# Fitting a nanobody to a loop-rich glycosyltransferase site

How can a binder grip a surface where aromatic rings lie among charges and small polar groups? Rings favor close packing, while polar groups need partners to replace the water they give up. That is the problem at this site on an amniote alpha-1,3-mannosyl-glycoprotein 4-beta-N-acetylglucosaminyltransferase B-like protein.

Target: MLHKPHVNPPAKVTTSLRIFQDYTLEKVYEGIDCFWAFSPVAGDYILFTFSQPLKAEGYLFRSGNMEHPGDKLYNTTVEVLPAVETELLKDAIGQGDKVNYQTTKDGYLKIGTFDNGIAEDIISPSVGKIQAIRLSIHSNSSVWALLSEIFIKTS

Starting nanobody: DVQLVESGGGLVQAGGSLRLSCAASGFTFDTYDMYWGRQAPGKGREWVSGISWKGQSIAYASSVKGRFTISRDNAKNTLYLQMNNLKPEDTALYYCVKDKVARTGGNPDDDEYDYWGQGTQVTVSS

Computed backbone of the complex, before any changes:
Amino acid sequence: MLHKPHVNPPAKVTTSLRIFQDYTLEKVYEGIDCFWAFSPVAGDYILFTFSQPLKAEGYLFRSGNMEHPGDKLYNTTVEVLPAVETELLKDAIGQGDKVNYQTTKDGYLKIGTFDNGIAEDIISPSVGKIQAIRLSIHSNSSVWALLSEIFIKTS
Amino acid sequence: DVQLVESGGGLVQAGGSLRLSCAASGFTFDTYDMYWGRQAPGKGREWVSGISWKGQSIAYASSVKGRFTISRDNAKNTLYLQMNNLKPEDTALYYCVKDKVARTGGNPDDDEYDYWGQGTQVTVSS
Repeated sequence: MLHKPHVNPPAKVTTSLRIFQDYTLEKVYEGIDCFWAFSPVAGDYILFTFSQPLKAEGYLFRSGNMEHPGDKLYNTTVEVLPAVETELLKDAIGQGDKVNYQTTKDGYLKIGTFDNGIAEDIISPSVGKIQAIRLSIHSNSSVWALLSEIFIKTS
Repeated sequence: DVQLVESGGGLVQAGGSLRLSCAASGFTFDTYDMYWGRQAPGKGREWVSGISWKGQSIAYASSVKGRFTISRDNAKNTLYLQMNNLKPEDTALYYCVKDKVARTGGNPDDDEYDYWGQGTQVTVSS
């Protein structure tokens, strides 16, 4: 019955954050427990690299939980690495709010940001297939970082 | 030189209380996450409780949650552990620990290892 509403696509998970005990990214990615890390500094990241390029329709990342509601991600962007096709998609400007994608030096597209501990949005079809999703942290935090939910929607 | 000097240990009956203090010097205390560790006789080191550099994030090992309270006073460069309702299994050498990474953004002076103090003995009689 109610037990497996969603399974995230297969991915290698990596981070620059210093993980607290064994609260690993794999656990939150699989819905088993939370991810929990010591205070982030600017330049820290969390990276989900998919086993194969895939078309993602949307995402939800929730930080903090009931026990530790203040351990949120702050000043953190959601970025995607398009598989091979990004330059062609950039030429299709005029299709929705993502026409002016900010591109990082290493080829990621900024598609969202955390607000009050949550990052949630639809991913424009114009992005095409993606190889990876990255959460990029742009400032030092006075709190630890706890991710409580990861939901990557594929068709 | 980094120094962490623990105090407040001693012999106490089960159900009793102790307050540990850790006086820190030789580094910028308020830029580091801090934690308490312990080592019981014949066992490995165990993480007990941690607190973020500004005191806003706090965590406890499940074995001490609800009984122990970590705090810090950044003006006095001091870390504390209030231990209530002590049990014989809490008997250990308790260490103040400085995290190896400064939380002031991209600090290149990160140490290779966490720094552990000398410890203070806590003995809980049944």

All structures and binding changes here are computed, not measured. Numbering runs sequentially along each chain, without an antibody scheme. Substitutions are always in the binder, and each variant is built on and compared with the best design so far.

## G50→W, Q56→L and D99→I

With these swaps, does the binder hold the target any differently?

Result: Yes, its predicted hold is far weaker.

In CDR2, G50 grazes target W144 and Q56 hydrogen-bonds to target S142. In CDR3, D99 forms a salt bridge with target R18. The replacements cannot reproduce those polar bonds, and tryptophan adds bulk. Any could explain why no reliable pose emerges.

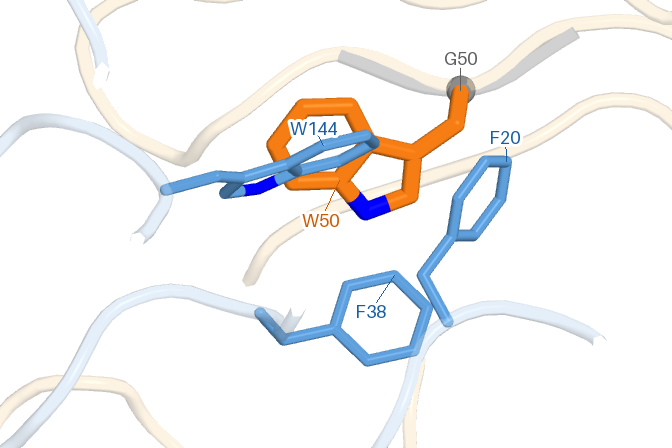
G50→W overlaid on the earlier pose near target F20, F38 and W144, with the old side chain gray, the new orange and target residues blue. These views use one predicted model apiece and draw its polar contacts as dashes; a bond that most other predictions lack is treated as absent in the text.

## I58→K and R103→N

Could this pair boost binding?

Result: Yes, it likely does, and both substitutions carry forward.

CDR2 position 58 still only brushes target W36 and H68, now also W144. In CDR3, N103 gives up arginine's hydrogen bond to the target S39 backbone. Binder K100 and D114 also lose contact with target R18. The contacts do not readily explain the gain.

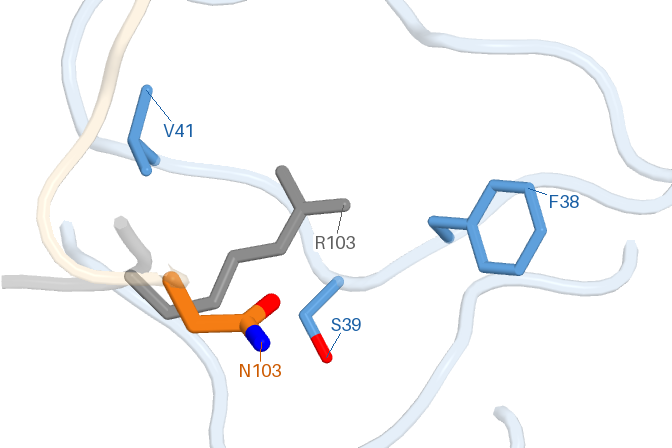
R103→N beside target F38, S39 and V41.

## I51→T and S57→T

Does this version improve on the best design so far?

Result: No, predicted binding declines sharply.

Both positions lie in CDR2. I51 scarcely reaches the target, but S57 hydrogen-bonds to target D71 and the W144 backbone. Threonine keeps the hydroxyl, yet the pose becomes uncertain. Its extra methyl may not fit, or losing I51 may unsettle the loop.

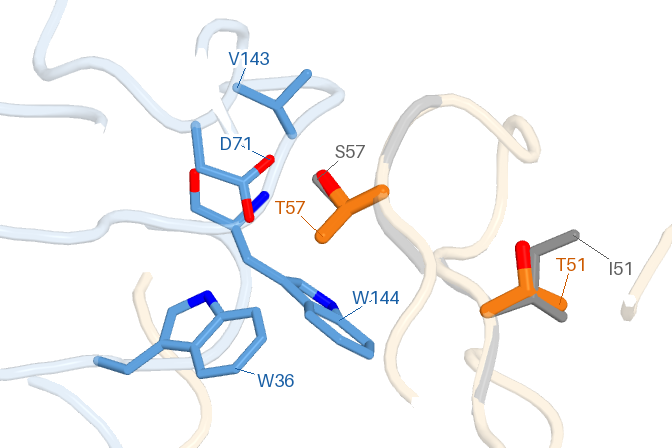
S57→T and I51→T overlaid on the earlier pose near target W36, D71, V143 and W144.

## A59→S and Y113→R

Is this variant worse at binding?

Result: Yes, it is predicted to be worse.

A59 in CDR2 nestles against target F20, W36 and W144, whereas Y113 in CDR3 has no consistent contact. A hydroxyl may suit that aromatic cluster poorly, though the variant has no dependable pose to check.

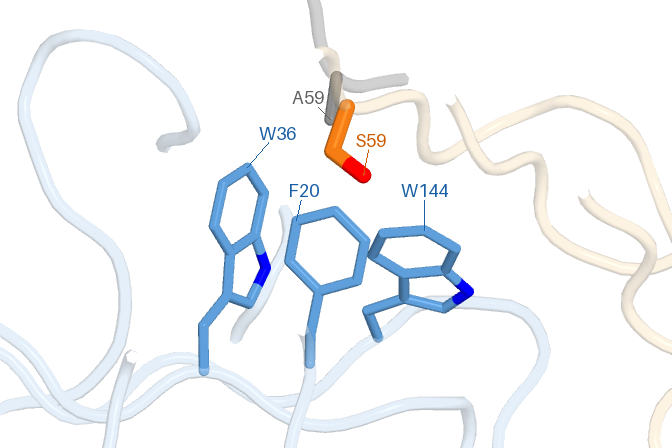
A59→S among target F20, W36 and W144.

## A59→F and G105→E

What is the verdict on this pair?

Result: Strongly detrimental to predicted binding.

The model cannot place this binder confidently. Phenylalanine shares the chemistry of the target rings around A59, but may need too much room. G105 makes no lasting target contact, though replacing a glycine could restrict CDR3.

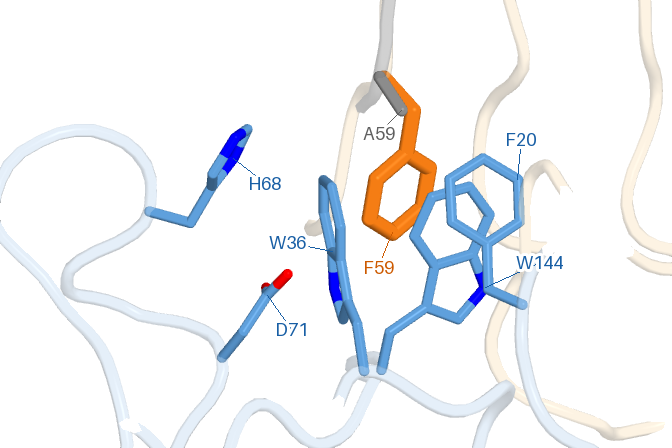
A59→F overlaid on the earlier pose near target F20, W36, H68, D71 and W144.

## G50→R and S57→K

Do these substitutions hurt binding?

Result: Yes, badly, according to the prediction.

Two long cations replace small residues beside target W144, and no convincing pose remains. Lysine might seem a partner for target D71, but serine's short hydrogen-bonding geometry may matter more than charge.

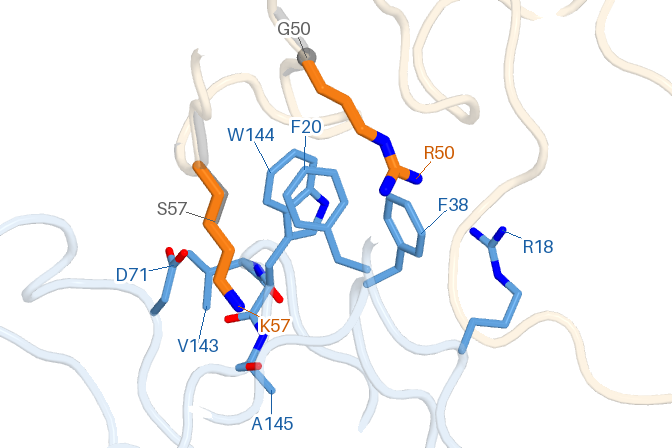
S57→K and G50→R overlaid on the earlier pose near target R18, F20, D71 and W144.

## D33→E and Q56→E

If we swap in two glutamates, does the hold change?

Result: Yes, the modelled hold improves, and both carry forward.

In CDR1, E33 keeps aspartate's hydrogen bond to target W144, adds one to S39 and packs against F38 and W144. E56 retains the bond to target S142 but loses packing against V143. The longer reach at 33 may help, although neither substitution is tested alone.

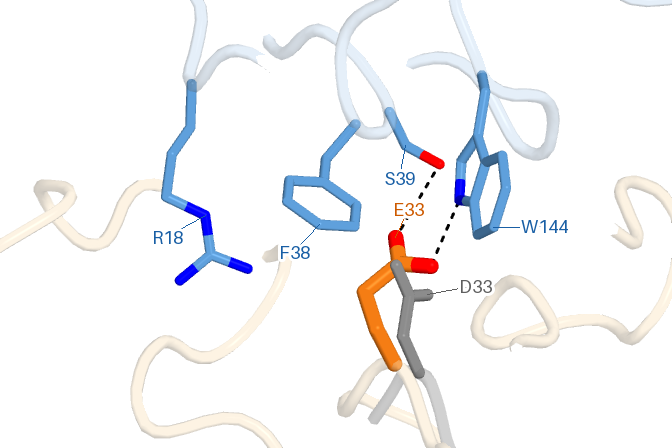
D33→E beside target R18, F38, S39 and W144.

## Y35→V and G50→W

Could these substitutions strengthen binding?

Result: No, they likely weaken it greatly.

Y35 in CDR1 rests against target F38, a ring contact that valine may be too short to replace. Tryptophan at 50 may also crowd target W144. The binder's placement is unresolved.

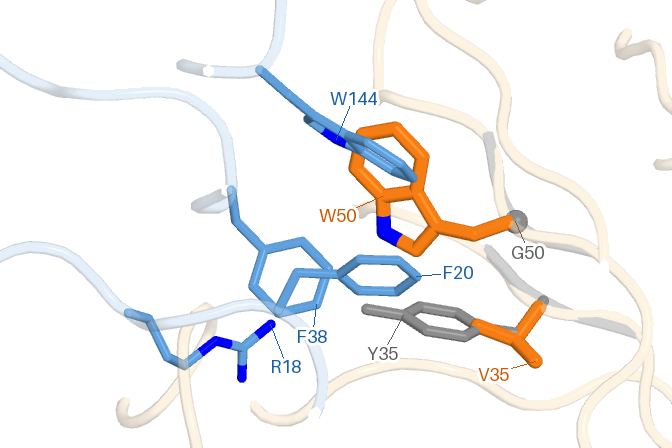
G50→W and Y35→V overlaid on the earlier pose near target R18, F20, F38 and W144.

## I51→R, N103→I and P108→V

Has binding improved with this trio?

Result: No, computed binding falls steeply.

I51 grazes target W144, N103 grazes target S39 and V41, and P108 in CDR3 has no regular partner. Such light contacts do not explain the loss of a reliable pose; altered loop shapes might.

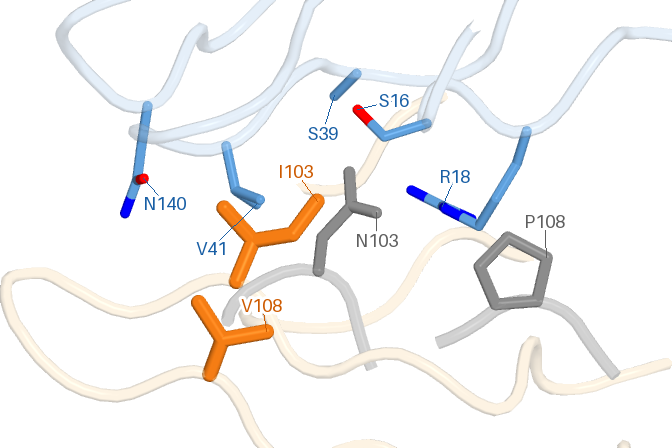
N103→I and P108→V near target S16, R18, S39, V41 and N140.

## G50→A, S52→E and G105→M

Does this variant bind worse than the best design so far?

Result: Yes, far worse in the prediction.

S52 in CDR2 hydrogen-bonds to the target S142 backbone and lies against W144. Glutamate cannot donate a hydroxyl hydrogen bond and brings charge near the ring. Two glycines also gain side chains, so the uncertain pose has several possible causes.

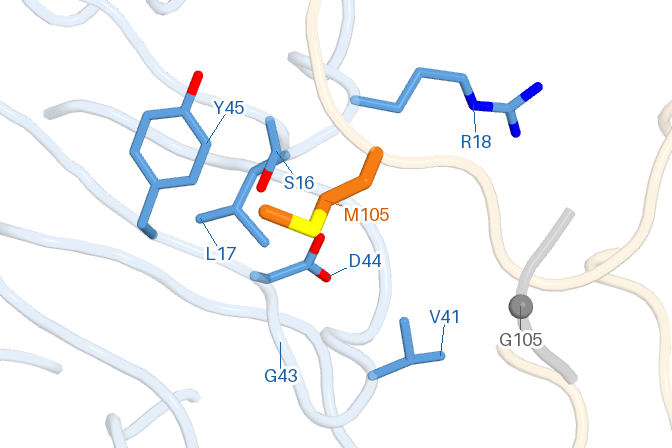
G105→M overlaid on the earlier pose near target R18, V41 and D44.

## I51→S and G105→M

How does this pair fare?

Result: It is predicted to be detrimental.

S51 skims target W144 as isoleucine does, while M105 trades a faint contact with target V41 for faint ones with A42 and N140. These shifts explain little. Every replacement of I51 accompanies a decline, so it may support CDR2.

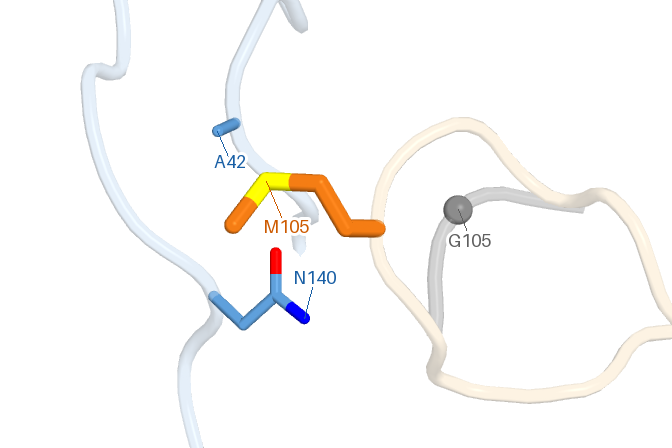
G105→M near target A42 and N140, with the old binder overlaid on the new pose.

## W53→F and G106→D

Does this combination hurt binding?

Result: No, it is expected to help, and both substitutions carry forward.

In CDR2, F53 loses tryptophan's packing and hydrogen bond with target S141, but keeps packing against S142 and gains S39. The smaller ring may sit better between these serines. Position 106 in CDR3 stays without a stable contact, though it could contribute indirectly.

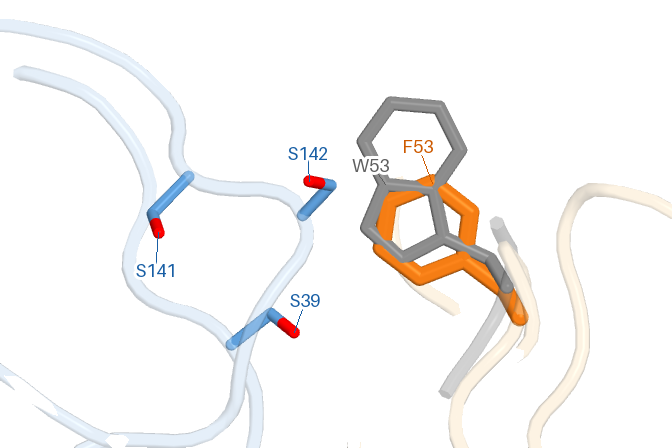
W53→F beside target S39, S141 and S142.

## E33→A, Y35→F and K100→R

With these three swapped in, is the hold any different?

Result: Yes, the predicted hold is better, and all three carry forward.

A33 surrenders the hydrogen bond to target W144 and most of its packing. F35 meets target F38, which Y35 by now no longer touches consistently. R100 in CDR3 approaches target R18, an unpromising pairing of like charges. Ring packing and removing an acid beside aromatics may outweigh those costs.

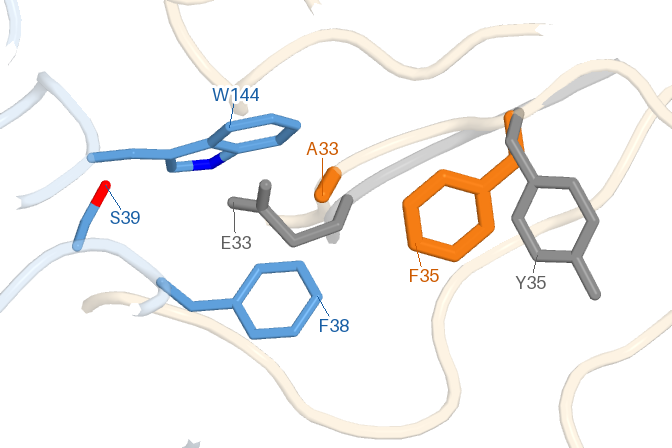
E33→A and Y35→F beside target F38, S39 and W144.

## S52→G and A59→I

Could this pair raise affinity?

Result: No, it likely lowers it substantially.

Glycine removes the side chain resting on target W144, while isoleucine puts a branched one where alanine meets three target rings. Either mismatch could account for the lack of a trustworthy pose.

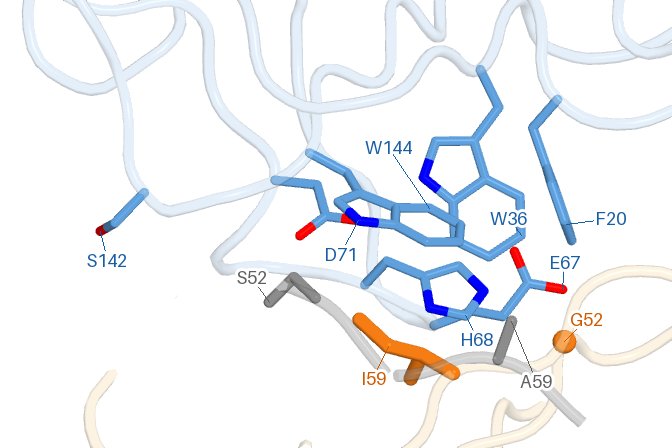
A59→I and S52→G near target F20, W36, S142 and W144.

## S52→K and A59→T

Is binding improved in this version?

Result: No, modelled binding drops heavily.

Both residues bordering target W144 become larger, and the pose is again doubtful. Polar and nonpolar replacements of A59 alike accompany losses, suggesting a space that fits a methyl closely.

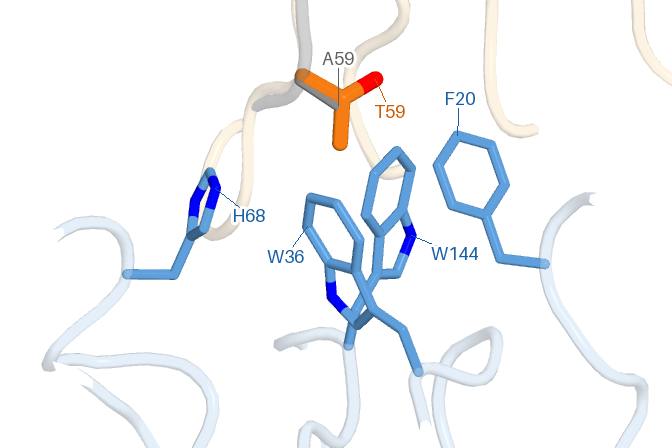
A59→T overlaid on the earlier pose near target F20, W36, H68 and W144.

## S52→L, S57→V and K58→S

Is this variant a poorer binder?

Result: Yes, it is predicted to be much poorer.

No pose is well supported. Leucine and valine remove both serine hydroxyls beside target W144, including the partner of target D71. K58 now hydrogen-bonds to target H68 through its backbone, which serine could in principle also do, so the lost hydroxyls and added bulk are likelier causes.

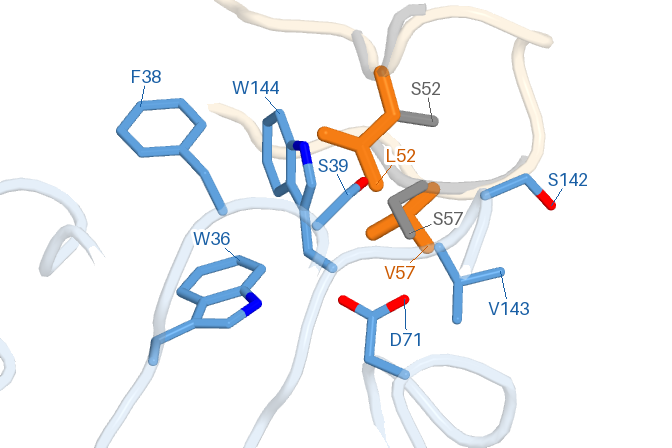
S57→V and S52→L overlaid on the earlier pose near target D71, S142, V143 and W144.

## What this target wants from a binder

The best design overall carries D33→A, Y35→F, W53→F, Q56→E, I58→K, K100→R, R103→N and G106→D. Its predicted binding is far better than the starting nanobody's, with a confidently modelled interface.

Final sequence: DVQLVESGGGLVQAGGSLRLSCAASGFTFDTYAMFWGRQAPGKGREWVSGISFKGESKAYASSVKGRFTISRDNAKNTLYLQMNNLKPEDTALYYCVKDRVANTGDNPDDDEYDYWGQGTQVTVSS

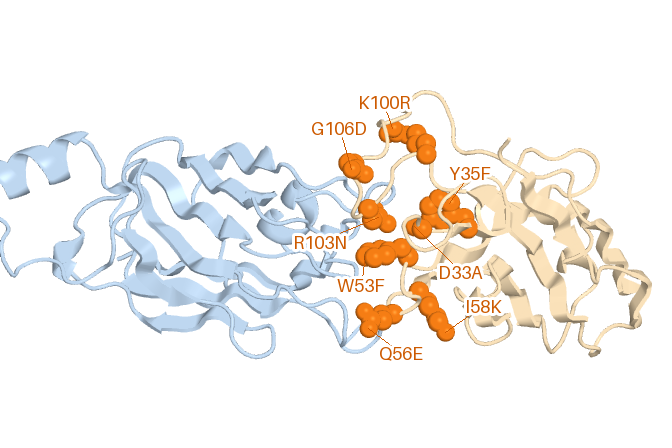
The final complex, with the target pale blue, the binder pale orange and side chains differing from the start as orange spheres.

The predictions favor small CDR2 residues around target W144: glycine at 50, serine at 52, serine at 57 to bond with target D71, and alanine at 59 against target F20 and W36.

Around that core, they favor aromatics, with binder F35 on target F38, framework W47 on target F20, and F53 between target S39 and S142. Binder E56 hydrogen-bonds to target S142, while binder D99 and framework K65 form salt bridges with target R18 and E67, respectively.

The predictions argue against adding bulk, branching or charge to the core, trimming S52 or replacing I51. Because substitutions always come in groups, these preferences remain inferences.